# A nanobody against phosphoglycerate dehydrogenase

The starting design was a nanobody that sat across helices and loops of phosphoglycerate dehydrogenase from Bifidobacterium moukalabense, with CDR2 supplying much of the interface.

Target, possibly a single domain of the enzyme: MNNVLSIAWKLEWLQVHGYVREINGEQTLSTKALSLISKVPVVRLRLAVAKGMLEEGNTFHIPEDMLRDMRRGIKELQAKYNTTSMIEILYAEATK

Starting nanobody: QVQLQESGGGLVQAGGSLRLSCAASRSIDEFLTINWYRQPPGMQRELVATILSPLMRGYADSVKGRFTISRDRARNTVYLQMNSLKPEDTGVYYCNARQIGTSDNDDYNYWGQGTQVTVSS

Modelled complex:
């Protein structure tokens, strides 16, 4: 049996630990996970949810400035871990 | 400049499915969001689905649960899987890529030419 952690194993770990959820048949990030991968503070994201500007599992209404900040944070973490895999980055951030 | 090319439209019966593709001439990682809009006959263009990343997607209430946006980074392509189609889903579907530069005034929207989707009852 392989002792190297696969992407599938890391995804299951993230699901069990509440970082990835299934909403309407799609896997999506929890608010906590979204904060971790984007470097946007969780309090800011939760305020956006309370104002109806973000729905967990649905980024349809996210304000432009928040999208820009999320993209900046994602790119920073991609550079930090030298990968574009969101599963790898999220797992690494969650298990630090 | 960015070129976006939609494909996969056509005529389908209500309850059917279609998969639209949007091929980009540059890496889709360069964009803030990639979006699908539609323009029903005689109506204004409306946002249908948006993707920031594979796990960060958004849908209009009218298509939630029926449509799925996804991407393939290797092919620089974004997809819209449309299931349980209804006559009101009829329209021209446009791919849109939003790119925001490093200055406050660098703001780009790139549009494809559109692909017709017709859902018959």
């Amino acid at each position: 049996m392989n002792n190297v952690l696969s992407i599938a194993w890391k995804l299951e770990w993230l699901q069990v630990h509440g970082y990835v959820r299934e909403i309407n048949g799609e896997q999506t990030l929890s608010t906590k996970a979204l904060s971790l991968i984007s470097k946007v503070p969780v309090v800011r994201l939760r305020l956006a949810v309370a104002k109806g500007m973000l729905e967990e599992g649905n980024t349809f209404h996210i304000p432009e400035d928040m999208l820009r900040d999320m993209r900046r944070g994602i790119k920073e973490l991609q550079a930090k871990y030298n990968t574009t895999s969101m599963i790898e980055i999220l797992y690494a951030e969650a298990t630090k | 400049q960015v070129q976006l090319q939609e494909s996969g439209g056509g005529l389908v019966q209500a309850g059917g499915s279609l998969r639209l593709s949007c091929a980009a001439s540059r890496s889709i990682d360069e964009f803030l969001t990639i979006n699908w809009y539609r323009q029903p006959p005689g109506m204004q263009r409306e946002l249908v689905a948006t993707i920031l990343s594979p796990l960060m997607r958004g849908y209009a209430d009218s298509v939630k649960g029926r449509f799925t946006i996804s991407r393939d980074r290797a092919r620089n392509t974004v997809y819209l899987q449309m299931n349980s189609l209804k006559p009101e889903d009829t329209g021209v579907y446009y791919c849109n890529a939003r790119q925001i530069g490093t200055s406050d005034n660098d703001d780009y929207n790139y549009w494809g030419q559109g692909t017709q989707v017709t859902v018959s009852s």

All structures and binding outcomes here were predicted by computer, not measured. Numbering runs sequentially along each chain and follows no antibody convention.

In CDR2, binder Leu55 and Met56 lay against target Leu29, while binder Arg57 formed a salt bridge with target Glu26 and paired its backbone with that of target Thr59. CDR1 met the helix bearing target Leu67, Arg71 and Lys75, and CDR3 reached target Glu64 and Arg68. The framework covered target Phe60 and made a salt bridge to Glu55.

Every mutation was in the binder. Each variant was built on and compared with the working design, the best up to that point.

## Serine 53 to leucine

Ser53 in CDR2 only grazed target Met86. With leucine there, predicted binding was improved, and the variant became the working design. Leu53 nestled against target Ile37, Ile74 and Met86, probably filling a hydrophobic space that the small, polar serine had left open.

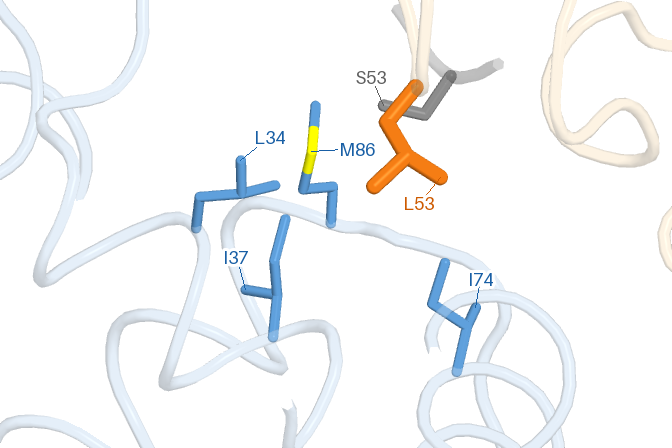
Serine 53 (old side chain, gray) to leucine (new, orange), with target Leu34, Ile37, Ile74 and Met86 in blue. Throughout, dashed lines are the polar contacts of just the one model drawn; a bond that most other predictions lack is treated as absent in the text.

## Aspartate 104 to serine

Asp104 in CDR3 had no lasting contact with the target. Serine left predicted binding essentially unchanged and was not kept. It found no partner either, which suggested that this charge mattered little, although a few contacts shifted elsewhere.

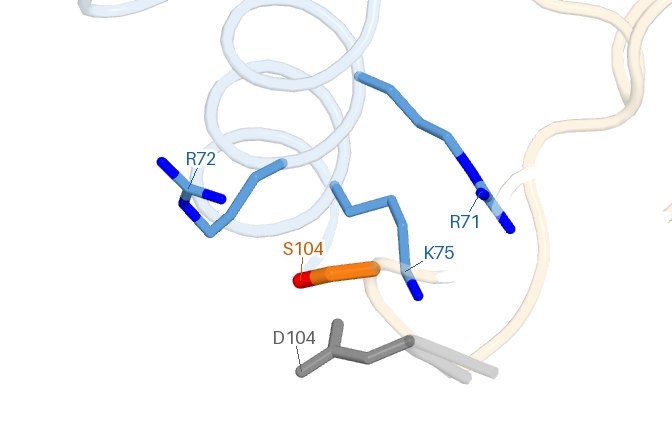
Aspartate 104 to serine, with target Arg71, Arg72 and Lys75.

## Leucine 55 to valine

Leu55 in CDR2 rested on target Leu29 and Met86, and its backbone hydrogen-bonded to target Thr28. Valine was predicted to weaken binding, so leucine stayed. The variant could not be placed reliably on the target. The shorter side chain may have fallen short of this hydrophobic surface.

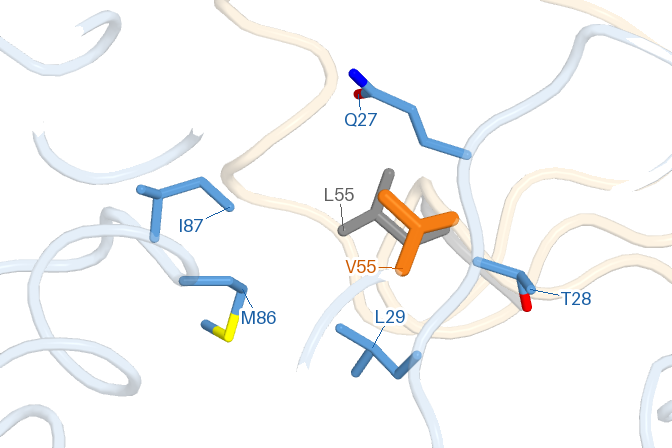
Leucine 55 to valine, with target Gln27, Thr28, Leu29, Met86 and Ile87.

## Glycine 58 to leucine

Gly58 in CDR2 lay lightly against target Asn58, Thr59 and Phe60. Predicted binding was reduced with leucine, and glycine was retained. No dependable binding geometry emerged. Both neighbours of the glycine hydrogen-bonded to this target loop through their backbones, so an added side chain plausibly obstructed a close approach.

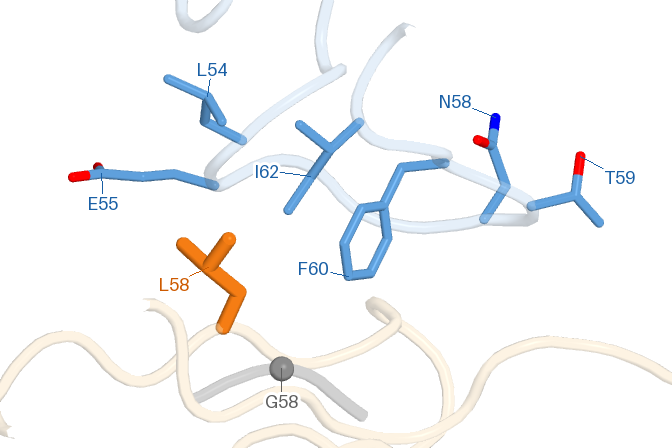
Glycine 58 to leucine, with target residues including Asn58, Thr59 and Phe60.

## Arginine 57 to threonine, isoleucine 100 to leucine, asparagine 105 to aspartate

Arg57 paired with target Glu26 and hydrogen-bonded to target Gln27, Asn58 and Thr59. In CDR3, Ile100 contacted target Arg71 and Lys75, while Asn105 had no steady partner. Together the mutations reduced predicted binding and were set aside. The modelled complex was uncertain, and the loss could not be assigned to any one change.

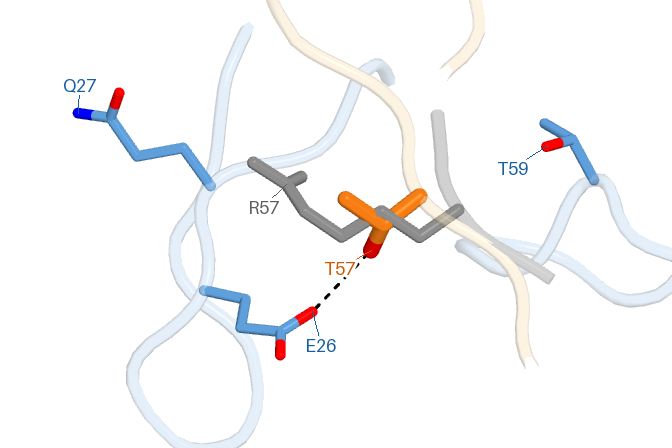
Arginine 57 to threonine, with target Glu26, Gln27 and Thr59.

## Isoleucine 100 to valine

Ile100 leaned on target Lys75 and made a backbone hydrogen bond to target Arg71. Shortening it to valine was predicted to weaken binding, and isoleucine remained. Val100 merely brushed that arginine, suggesting that the extra carbon helped hold CDR3 against the helix.

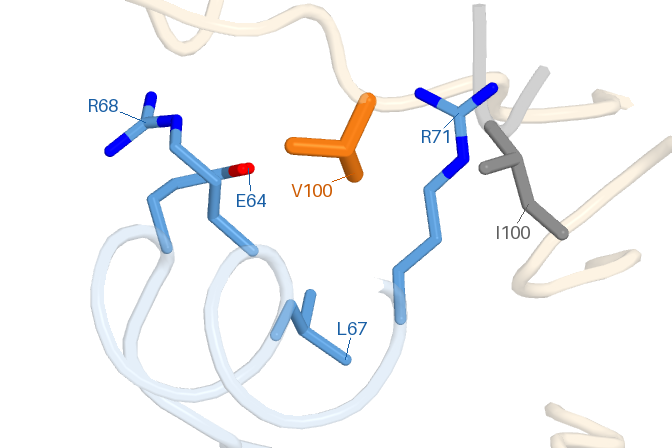
Isoleucine 100 to valine, with the old binder overlaid on the new pose beside target Glu64, Leu67, Arg68 and Arg71.

## Arginine 98 to tyrosine

Arg98 in CDR3 formed a salt bridge with target Glu64. Tyrosine reduced predicted binding and was discarded. A bulky, rigid ring may have fitted poorly here, but there was no trustworthy structure to show the cause.

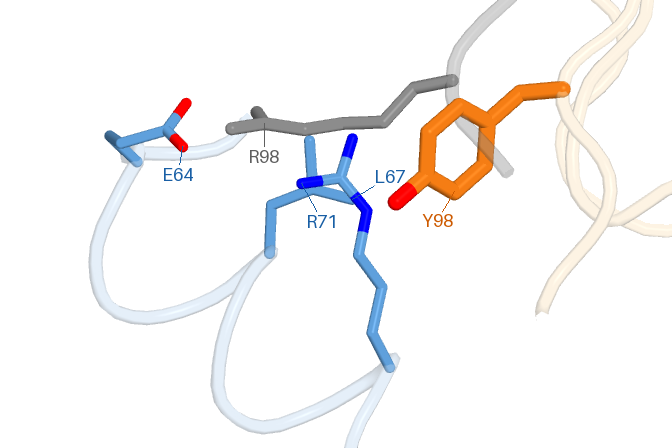
Arginine 98 to tyrosine, with target Glu64, Leu67 and Arg71.

## Leucine 52 to alanine, arginine 57 to leucine, tyrosine 59 to tryptophan

In CDR2, Leu52 touched target Ile62, Arg57 held its polar network around target Glu26 and Thr59, and the Tyr59 backbone bonded to target Asn58. Predicted binding was greatly reduced by the triple mutation, and the working design stood. The variant had no convincing placement. Leucine could not replace the polar side-chain bonds of arginine, although the smaller alanine or larger tryptophan may have mattered as much.

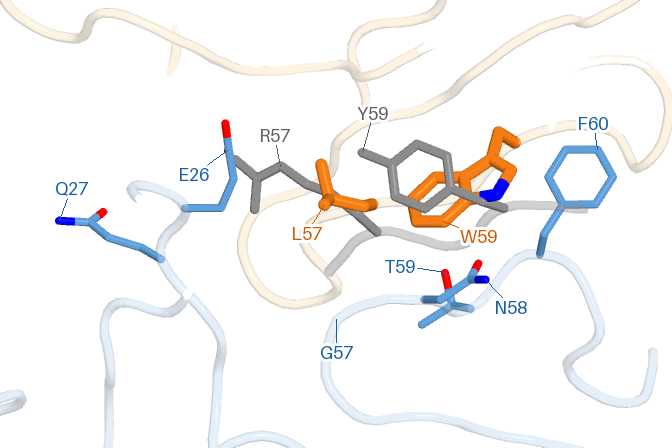
Arginine 57 to leucine and tyrosine 59 to tryptophan, with target Glu26, Gln27 and Gly57 through Phe60.

## Aspartate 29 to threonine

In the working design, Asp29 of CDR1 made only glancing contact with target Thr84. The change to threonine was predicted to weaken binding and was dropped. Thr29 skimmed target Arg71, while binder Ile100 lost its hold on target Arg71 and Lys75, and binder Thr50 left target Phe60. These losses suggested a shift in how the whole nanobody sat.

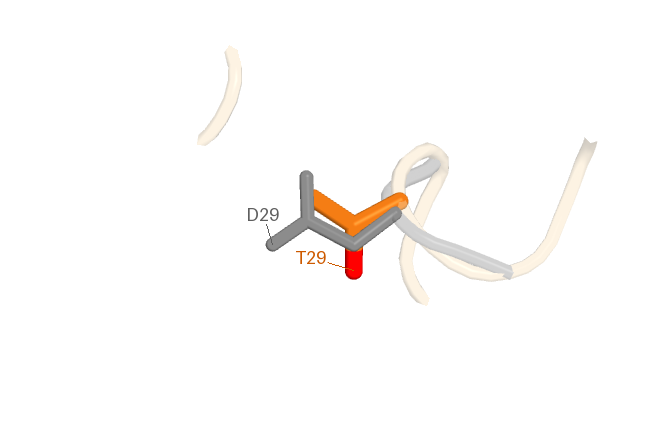
Aspartate 29 to threonine, with the old binder overlaid on the new pose and no target residue near enough to draw.

## Glycine 58 to aspartate

Gly58, just touching the target loop from Asn58 to Phe60, was given an acidic side chain. Predicted binding fell sharply, and glycine stayed. The complex could not be modelled with confidence. Crowding, together with the cost of stripping water from a charge, was a likely cause.

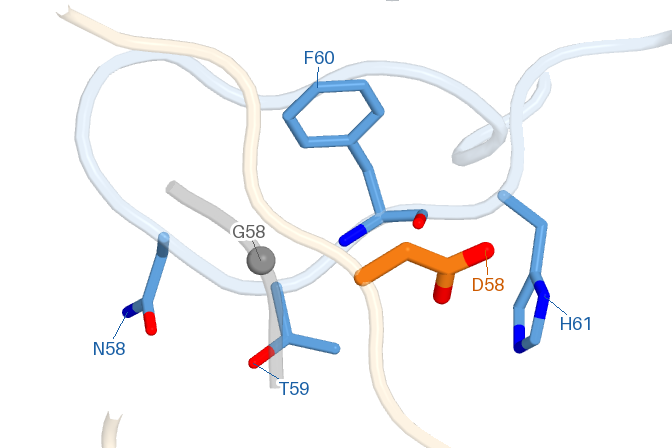
Glycine 58 to aspartate, with target Asn58, Thr59, Phe60 and His61.

## Serine 103 to glycine

Ser103 in CDR3 hydrogen-bonded to target Lys75 through its backbone. Glycine made no appreciable difference to predicted binding and was not adopted. The same bond persisted, so the serine side chain appeared dispensable.

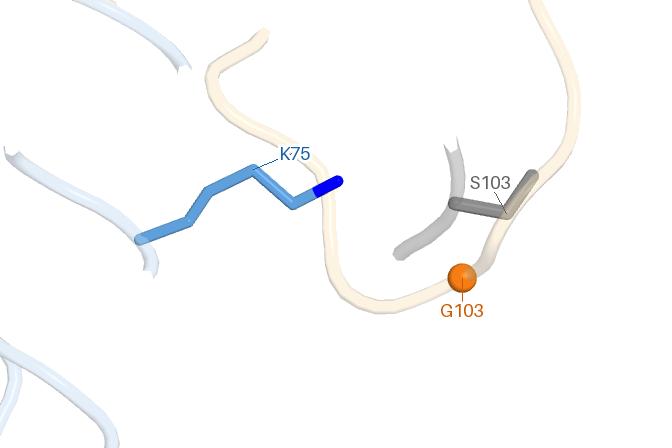
Serine 103 to glycine, with target Lys75.

## Leucine 55 to phenylalanine

Leu55 contacted target Thr28, Leu29 and Met86. Phenylalanine was predicted to strengthen binding and joined Leu53 in the working design. It lay against target Leu11, Gln27, Thr28, Leu29 and Ile87. The order of valine, leucine and phenylalanine suggested a broad, largely nonpolar patch that rewarded fuller coverage.

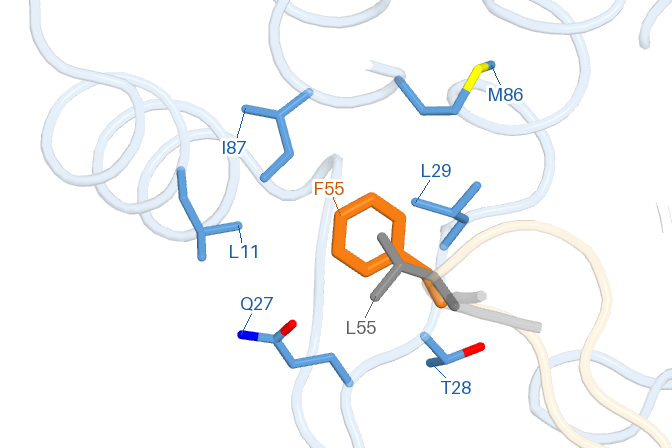
Leucine 55 to phenylalanine, with target Leu11, Gln27, Thr28, Leu29, Met86 and Ile87.

## Glutamate 30 to aspartate, leucine 32 to phenylalanine, arginine 57 to threonine

In CDR1, Glu30 had no stable contact and Leu32 rested on target Leu67 and Arg71. Binder Arg57 still touched target Glu26, Gln27 and Thr59, though now without its salt bridge. Predicted binding was greatly improved, and all three mutations were carried forward.

Asp30 hydrogen-bonded to target Thr84, and Phe32 spread across target Leu67, Met70, Arg71 and Ile74. Thr57 hydrogen-bonded to target Glu26 and paired its backbone with target Asn58 and Thr59. Binder Asp29 also engaged target Met86 and Ile87, while binder Arg98 lost its salt bridge. Better seating of CDR1 was a plausible explanation, but no mutation was tested alone, and Thr57 had also appeared in an unfavorable combination.

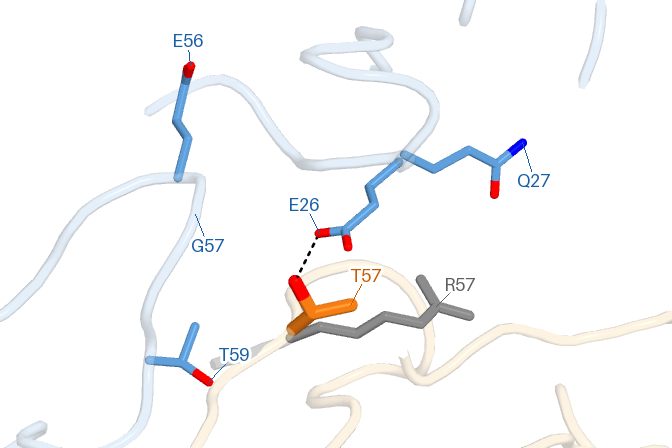
Arginine 57 to threonine, with target Glu26, Gln27, Glu56, Gly57 and Thr59.

## Glycine 58 to glutamate

Gly58 still skirted target Asn58, Thr59 and Phe60. Glutamate was predicted to weaken binding severely and was rejected. Although Glu58 reached target Phe60, binder Ala60 lost contact with that ring, and binder Thr57 lost a backbone hydrogen bond to target Thr59. As with leucine and aspartate, there seemed to be too little room for the side chain.

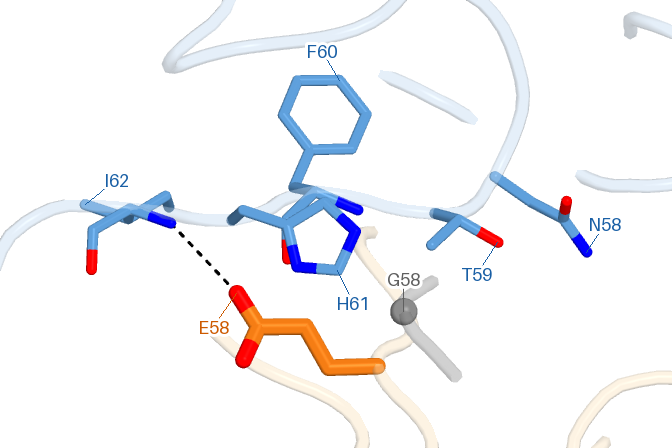
Glycine 58 to glutamate, with target Asn58 through Ile62.

## Glutamine 99 to glutamate

Gln99 in CDR3 scarcely reached target Thr84. With glutamate, predicted binding was reduced, so glutamine was kept. Glu99 had no persistent partner. The added negative charge may have been unfavorable, but the contacts did not explain the result.

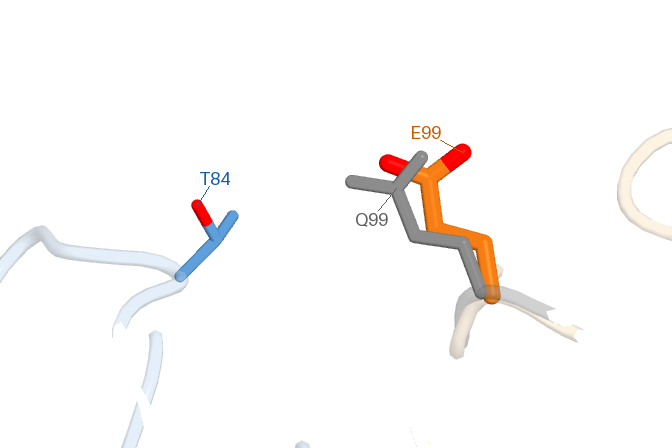
Glutamine 99 to glutamate, with target Thr84.

## Threonine 102 to proline

The backbone of Thr102 in CDR3 hydrogen-bonded to target Lys75. Predicted binding was much the same with proline, and the working design stayed as it was. The bond survived, presumably because proline still offered a backbone carbonyl.

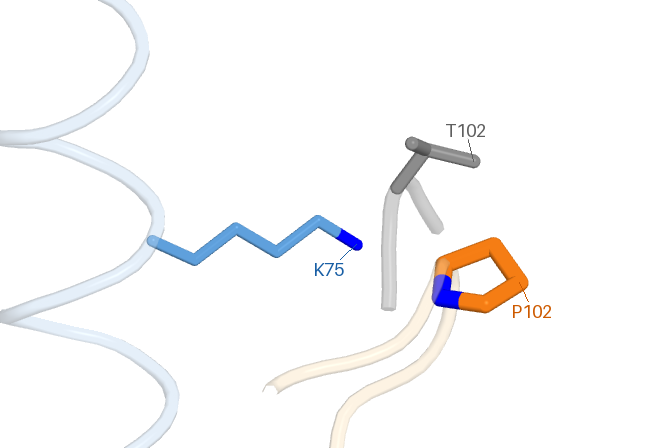
Threonine 102 to proline, with target Lys75.

## Phenylalanine 32 to tyrosine

Phe32 covered target Leu67, Met70, Arg71 and Ile74. Tyrosine reduced predicted binding and was not retained. Tyr32 gained a hydrogen bond to the backbone of target Leu67 but gave up nonpolar contact with that residue and Met70. The new bond apparently did not repay the lost packing.

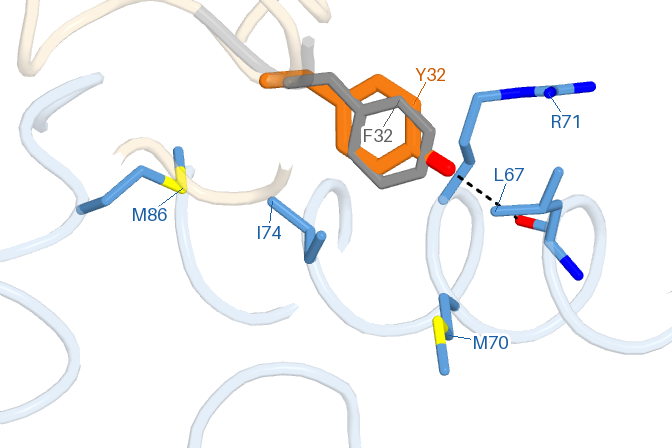
Phenylalanine 32 to tyrosine, with target Leu67, Met70, Arg71, Ile74 and Met86.

## Methionine 56 to leucine, isoleucine 100 to leucine, threonine 102 to proline

Met56 sat against target Leu29, Leu34 and Thr59. Binder Ile100 lay along target Arg71, Ile74 and Lys75, and binder Thr102 bonded to that lysine. The combination left predicted binding about level and was not taken up. Leu100 preserved the helix contacts, whereas Leu56 lost target Leu34 and Pro102 made no steady contact. New salt bridges, from binder Arg71 to target Glu26 and binder Asp107 to target Lys75, may have offset the losses.

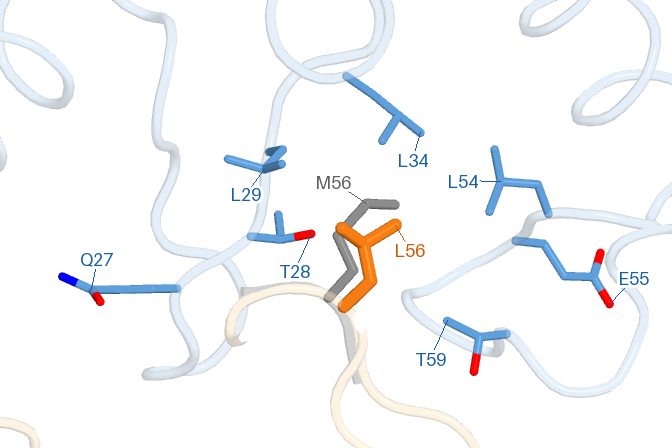
Methionine 56 to leucine, with target residues including Thr28, Leu29, Leu34 and Thr59.

## Arginine 98 to leucine

By this stage Arg98 had no consistent contact with the target. Leucine was predicted to strengthen binding and entered the working design. Leu98 only brushed target Arg71. Elsewhere, binder Leu53 exchanged target Ile74 for Ile37 and Met86, and binder Met56 gained target Thr28. Removing a positive charge near the target arginine may have helped, since direct contact explained little. The earlier tyrosine was bulkier and had been tried while Arg98 still held a salt bridge.

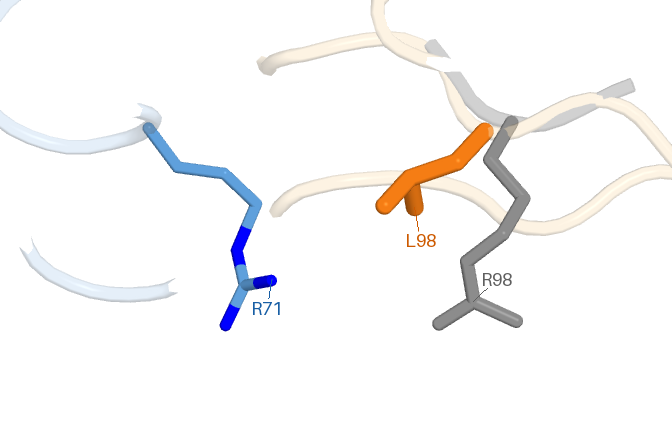
Arginine 98 to leucine, with target Arg71.

## The final design

The Leu98 variant was the best overall: QVQLQESGGGLVQAGGSLRLSCAASRSIDDFFTINWYRQPPGMQRELVATILLPFMTGYADSVKGRFTISRDRARNTVYLQMNSLKPEDTGVYYCNALQIGTSDNDDYNYWGQGTQVTVSS

It differed from the start by Asp30, Phe32, Leu53, Phe55, Thr57 and Leu98. Its predicted binding was greatly improved over the starting design, and its interface was modelled with confidence.

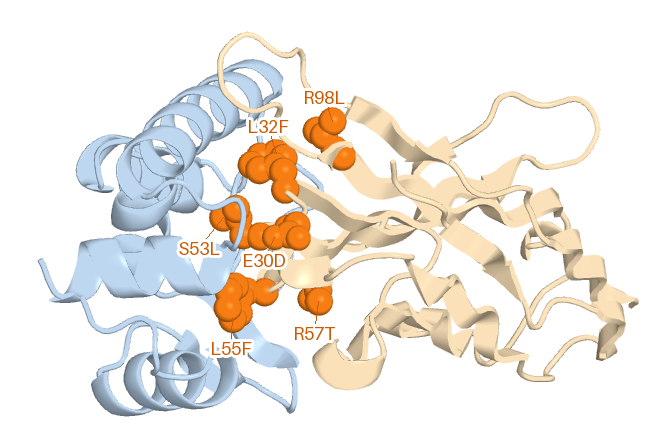
The final complex, with the target pale blue, the binder pale orange and the side chains changed from the start as orange spheres.

## What this target wants from a binder

The predictions favored ample hydrophobic side chains on the target's nonpolar surfaces. Binder Phe32 covered the helix from target Leu67 to Ile74, binder Leu53 met target Leu29, Ile37 and Met86, and binder Phe55 spanned target Leu11, Val20, Leu29 and Ile87. Binder Met56 and Ile100 extended this packing, and leucine was tolerated at both in one combination.

They also favored short polar residues along the target's loops. Binder Asp29 and Asp30 hydrogen-bonded to the stretch from target Thr84 to Ile87, while binder Thr57 and Tyr59 engaged target Glu26 and, through their backbones, target Thr59 and Asn58. The framework added contacts to target Phe60, Glu55 and Gln27. At binder position 98, leucine was preferred to an unpaired arginine.

The clearest predicted constraint was to keep glycine at binder position 58, where every replacement lost ground and acidic ones lost most. The predictions also disfavored valine at binder positions 55 and 100, tyrosine at 32 and 98, threonine at 29 and glutamate at 99. Single mutations at 102 to 104, where contact ran through the backbone or was absent, made little difference.